Side-chain changes in a nanobody directed at NifX

A tryptophan on a helix stood out in the site on bacterial NifX, a nitrogenase molybdenum-iron cofactor biosynthesis protein. The site also took in a strand bearing histidine, proline, valine and lysine, and a helix rich in small side chains.

Target sequence: MKIAFATSDNETIDQHFAQANQFAVWEIASDQASFSGLEEIEATDDNVDDKINARLKVLGDCTIIYVTQIGGPAAARLVANKIHPVKSKGEEKIEDVVDKLQQVLKNNPPPWLRRAMNK

Starting nanobody (VHH), 125 residues: EVQLVESGGGVVQPGRSLRLSCAASGFTFRYSEMHWVRQAPGKGLEWIGNIDYNGNTKYNPSLKSLVTISRDDSTNTLYLQMNSLRAEDTAIYYCARFVWVRLPGGGLLLGEIYWGKGTLVTVSS

Folding the sequences together gives this model.
């Protein structure tokens, strides 16, 4: 499955969903994980809907998106698209989070995640 | 089993007010994070606002002056008050329960949203 991380430096999860200008995308399974690339977000005006739309255009096939913060409008839009936001503490390293997430996938993943994995 | 049932929809004239209710069962409503979301015909979902278990509310800035969200924990009921209704407020209105789950190693995953069946509000003369 594809997982995105809001990042300014491709090392840490350090950005708000609507403020992040790029996302690191990884393909993660219980037995392997690989970096897929950085997705850069096209600049928009300050309109909240336009910011969400711009991010969904490049992240729409992700299952999980790690951010430091996300507002109600974006969270609802993500879940409506079967995308689960995760609010991180900030400054966590992406590679450490990838390792921890693989452990979750190996050990009784939530029903929502199991369905996404079977796709 | 979580159930959310909205009521109070119907046909209403522009400029009028309307109060929607959401009856909740199958979970501890007192500790829930509850949301209102609407969907106009042929449009995507639009978030209206939420109320946390302490009664603190947040609203969509574009709707902030037109709506009020409240809860009654003694009756397990969520409310949406809408004022000065316009034709563009015609939509199916849903209540929703957001469930955040702590992951190993930290972070809160939005694991599930439980949706109501929706109630139709038609604003028409």

Every effect reported here came from a computed rating of a predicted interface, so neither structures nor outcomes were measured. Residues were numbered sequentially along each chain, without an antibody scheme. Each candidate was made from, and compared with, the best design so far, called the incumbent.

In the starting model, the binder's CDR3 loop lay against the target strand running from His84 to Lys87, while its framework Trp47 rested on target Gly72 and Pro73.

The first candidate carried Trp100Leu, in CDR3, where the binder's tryptophan had lain against target Lys87. It ranked far worse than the start and could not be placed on the target with confidence. A broad indole ring can cover the hydrocarbon stem of a lysine, and leucine probably offered too little surface to do the same.

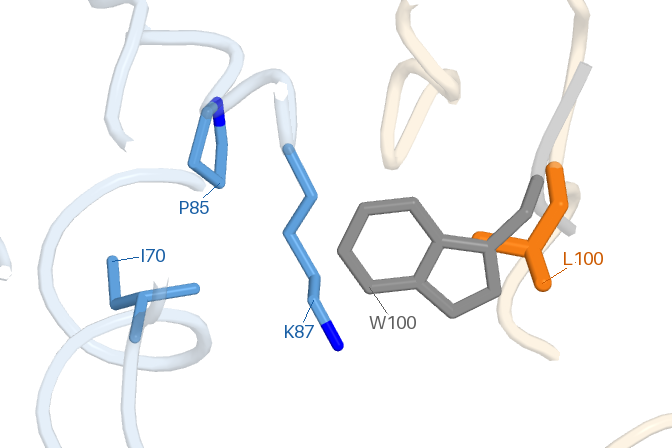
Trp100Leu near target Ile70, Pro85 and Lys87, with the old side chain gray, the new one orange and target residues blue. In every panel, a dashed line is a polar contact in that particular model; the description keeps to bonds found in a majority of the models.

Leu109Lys replaced a CDR3 leucine that had touched target His84 and Val86. Predicted affinity fell, and no reliable binding geometry emerged. The likely cost was putting a charged amine where a nonpolar side chain had covered the strand.

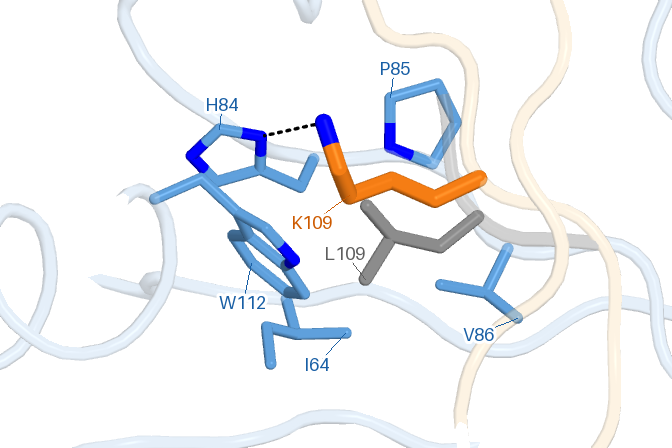
Leu109Lys beside target Ile64, His84, Val86 and Trp112.

Leu108Val altered the neighboring CDR3 residue, whose backbone had hydrogen-bonded to the backbone of target Lys87. The candidate underperformed in silico, and its placement was uncertain. Valine has the same backbone groups as leucine, so that contact did not explain the loss.

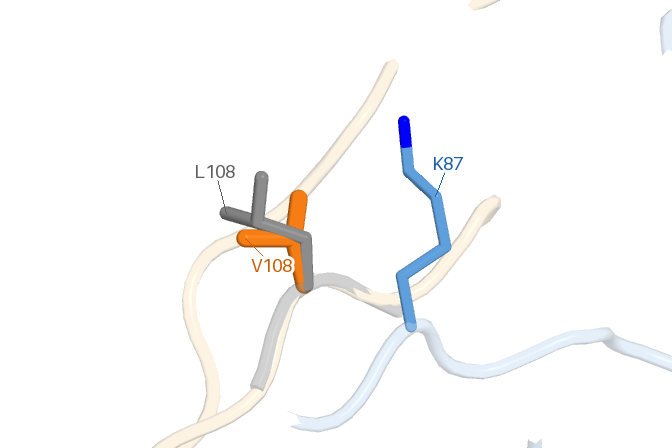
Leu108Val beside target Lys87.

Trp100Asp + Gly111Asn combined two CDR3 changes, at the tryptophan against target Lys87 and at a glycine that had only grazed target His84. The pair ranked worse, with no dependable model of the complex. Aspartate could in principle pair with lysine, but losing the ring may have mattered more, as it seemed to with leucine. The asparagine's share could not be separated out.

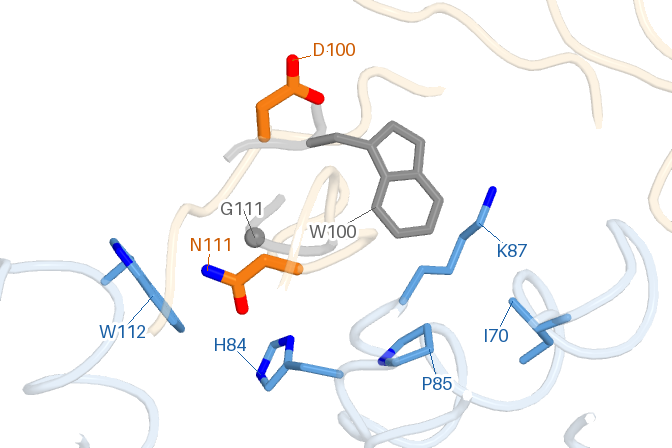
Trp100Asp + Gly111Asn with target Ile70, His84, Lys87 and Trp112.

Phe98Ser + Leu109Thr changed a CDR3 phenylalanine that had brushed target Ala75 and Ala76, along with the leucine over target His84 and Val86. This candidate was predicted to bind far more weakly, and its position on the target was unresolved. Both changes traded nonpolar bulk for a small hydroxyl-bearing side chain, and either could have been responsible.

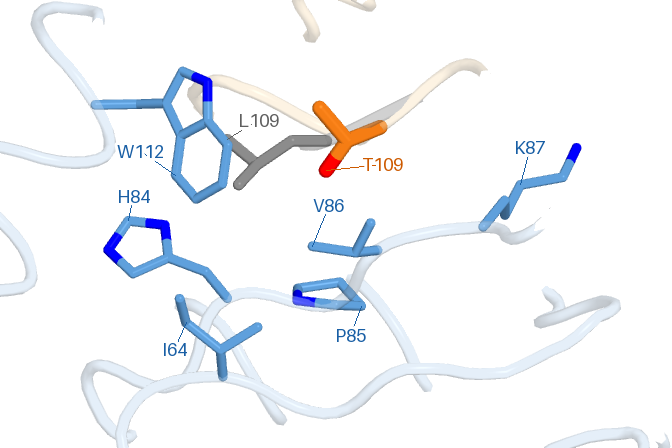
Leu109Thr among target Ile64, His84, Val86 and Trp112.

Leu110Phe enlarged a CDR3 residue that had nestled among target Ala75, Val79 and Pro85, while its backbone hydrogen-bonded to target His84 and to the backbone of Pro85. The change was predicted to be harmful. No trustworthy arrangement resulted, perhaps because a rigid ring did not fit between helix and strand without straining those backbone bonds.

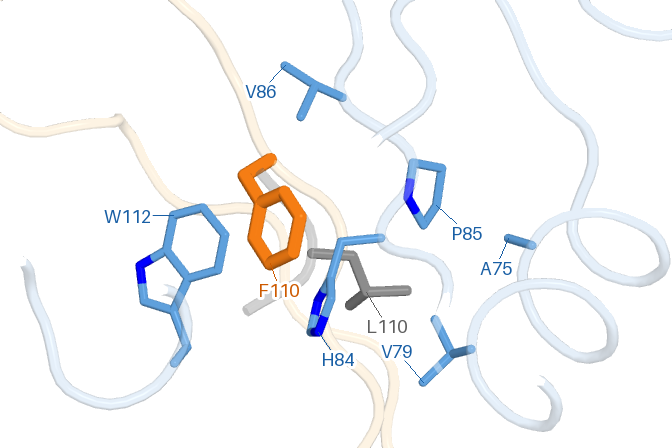
Leu110Phe among target Ala75, Val79, His84 and Pro85.

Gly105Lys + Leu110His changed that same leucine and a CDR3 glycine in faint contact with target Lys100. Predicted affinity fell sharply, and the start remained the incumbent. The complex was too uncertain to read contacts from. A polar ring may have suited the nonpolar patch poorly, and the added lysine may have repelled the target's, but neither effect was isolated.

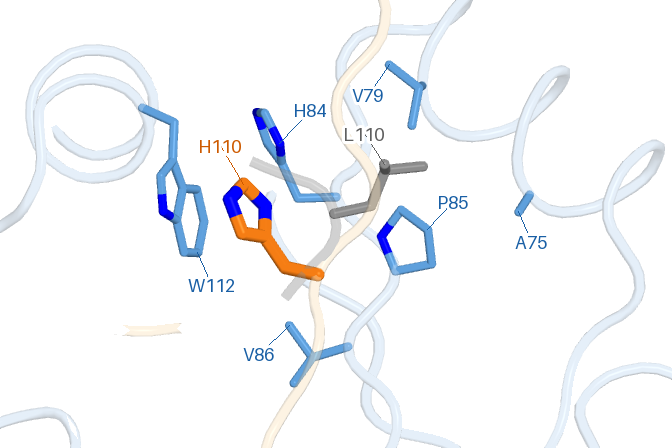
Leu110His among target Ala75, Val79, His84 and Pro85.

Gly111Tyr put a large side chain on the CDR3 glycine that had grazed target His84. It outperformed the start in silico and became the incumbent. The tyrosine lay against target Trp112 and hydrogen-bonded to target Arg115, and binder Leu109 gained contact with target Ile64. The benefit plausibly came from covering surface that glycine could not reach.

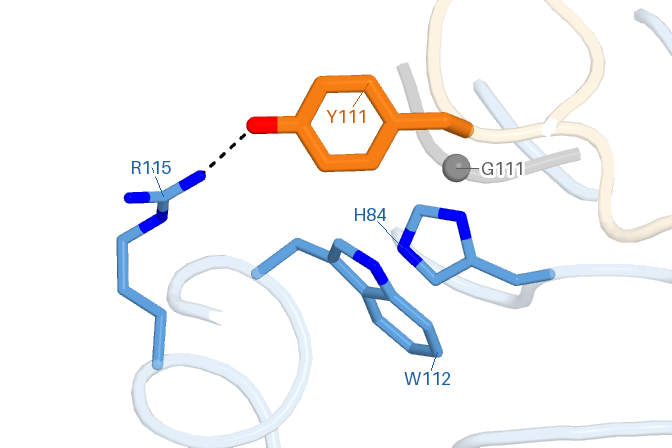
Gly111Tyr with target His84, Trp112 and Arg115.

Leu109Trp was made on this new background, where the binder's leucine touched target Ile64, His84, Val86 and Trp112. It ranked far worse. Yet the tryptophan kept those partners, reached target Leu113 and Ala116, and hydrogen-bonded to target His84. The contacts did not account for the result, although the larger ring may have crowded the site.

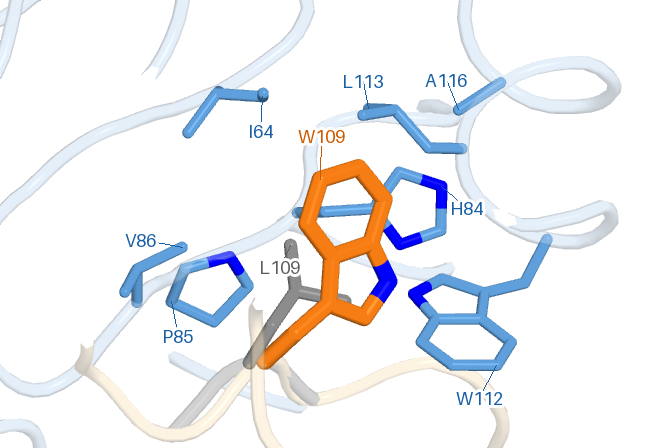
Leu109Trp among target Ile64, His84, Val86, Trp112, Leu113 and Ala116.

Phe98Tyr + Val99Arg changed adjacent residues early in CDR3. The phenylalanine had by now been skimming target Gly72 and Ala75, and the valine had no consistent target partner. Predicted affinity rose, and both changes were carried forward. Binder Tyr98 settled against target Gly72 and hydrogen-bonded to its backbone, while Arg99 found no lasting contact. Glycine leaves its backbone accessible to a hydroxyl, which made the tyrosine a plausible contributor, but neither change was tested alone.

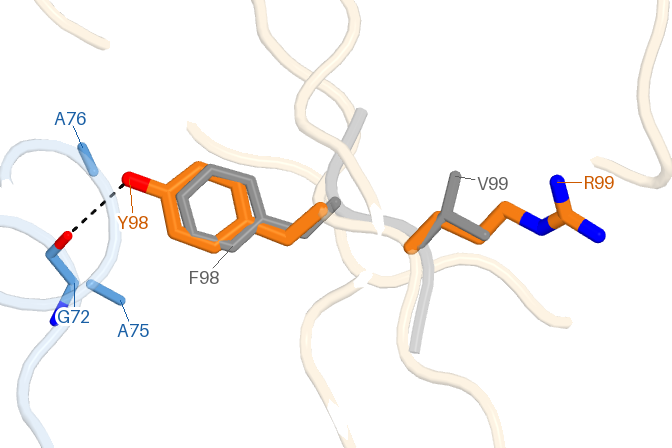
Phe98Tyr + Val99Arg near target Gly72, Ala75 and Ala76.

Tyr111Leu replaced the CDR3 tyrosine that had leaned on target Trp112 and Arg115, hydrogen-bonding to that arginine and, through its backbone, to target His84. The candidate was predicted to bind more tightly and took over as incumbent. Leucine retained the backbone bond and the Trp112 contact but gave up Arg115. This suggested that nonpolar cover for the target's tryptophan was the useful feature of both residues, and that the bond to arginine was dispensable.

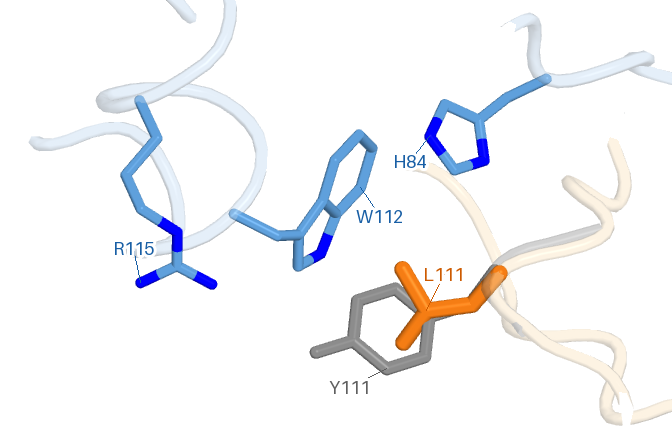
Tyr111Leu with target His84, Trp112 and Arg115.

Leu110Gly removed the CDR3 side chain seated among target Ala75, Val79 and Pro85. It underperformed the incumbent in silico by a wide margin. The binder shifted, leaving the glycine in only glancing contact with target His84, Pro85 and Val86. Binder Leu108 lost its backbone bond to target Lys87, and binder Pro104 and Leu109 came away from target Pro110 and His84, respectively. New contacts, from binder Trp100 to target Ile70 and from binder Leu108 to target Tyr66 and Val86, did not compensate. The leucine had apparently held the loop in register with the strand.

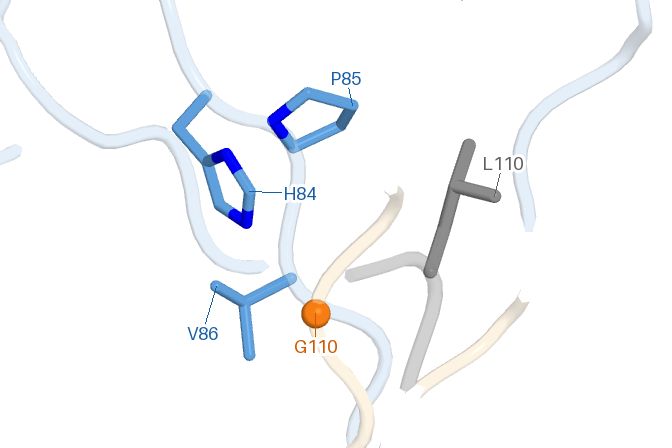
Leu110Gly near target His84, Pro85 and Val86, with the old binder superimposed on the new pose.

Ile113Ala shortened a residue late in CDR3 that had rested on target Ala76 and Val79. The change was predicted to be very harmful. Alanine scarcely reached Val79 and no longer met Ala76. With such small side chains on this target helix, the binder probably had to supply the nonpolar bulk.

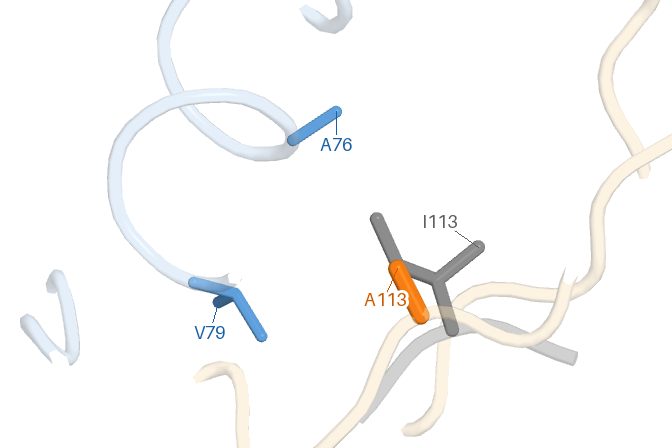
Ile113Ala beside target Ala76 and Val79.

Leu108Asn + Leu110Val changed both CDR3 residues whose backbones paired with the target's backbone, at Lys87 and Pro85 respectively. The second had also touched target Ala75 and Val79. The candidate ranked far worse and had no well-defined placement. Valine may have been too short for the patch, and asparagine may have favored a different loop shape, but their effects could not be told apart.

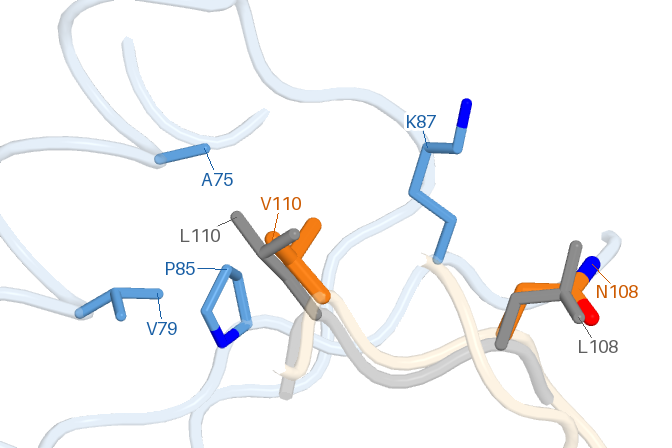
Leu108Asn + Leu110Val with target Ala75, Val79, Pro85 and Lys87.

Leu109Trp was tried again, now alongside binder Tyr98, Arg99 and Leu111, with the old leucine still against target Ile64, His84, Val86 and Trp112. Predicted affinity fell steeply. As before, tryptophan added contacts with target Leu113 and Ala116 and a hydrogen bond to target His84. The repeat argued against the earlier loss being peculiar to binder Tyr111, and again a wider reach did not mean a better predicted fit.

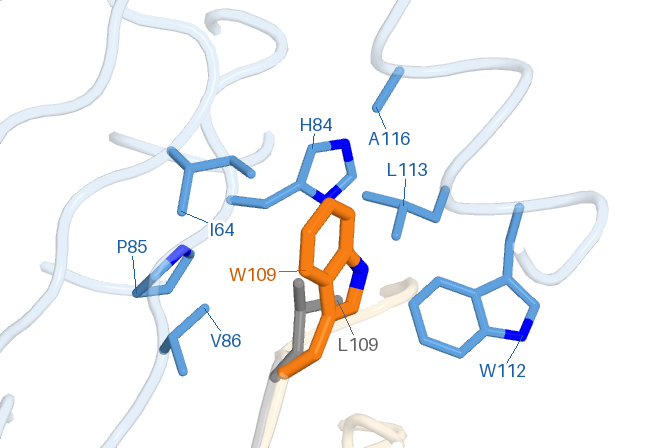
Leu109Trp with target Ile64, His84, Val86, Trp112, Leu113 and Ala116.

The best design overall was the incumbent carrying Phe98Tyr + Val99Arg + Gly111Leu. It ranked far better than the start, and its interface was predicted with confidence.

Final sequence: EVQLVESGGGVVQPGRSLRLSCAASGFTFRYSEMHWVRQAPGKGLEWIGNIDYNGNTKYNPSLKSLVTISRDDSTNTLYLQMNSLRAEDTAIYYCARYRWVRLPGGGLLLLEIYWGKGTLVTVSS

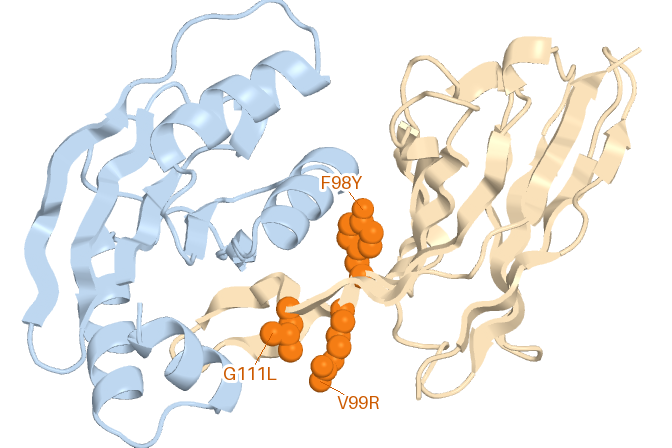
The whole final complex, with the target pale blue, the binder pale orange and side chains that differ from the start as orange spheres.

The predictions favored a CDR3 that hydrogen-bonded to the target's His84 to Lys87 strand through the backbones of binder residues 108, 110 and 111, with medium-sized nonpolar side chains on either side. On one side, binder Leu109 covered target Ile64, His84 and Val86, and joined binder Leu111 against target Trp112. On the other, binder Leu110 and Ile113 met the helix around target Val79. The preferred design also kept leucine at binder position 108 and Trp100 against target Lys87, and had a tyrosine at binder position 98 reaching the backbone of target Gly72. Binder Trp47, Leu103 and Pro104 made further contacts but were never varied.

The predictions disfavored shrinking binder positions 100, 110 or 113, putting polar or charged groups into the leucine run at 108 to 110, and placing aromatic rings at 109 or 110, even where a ring added contacts.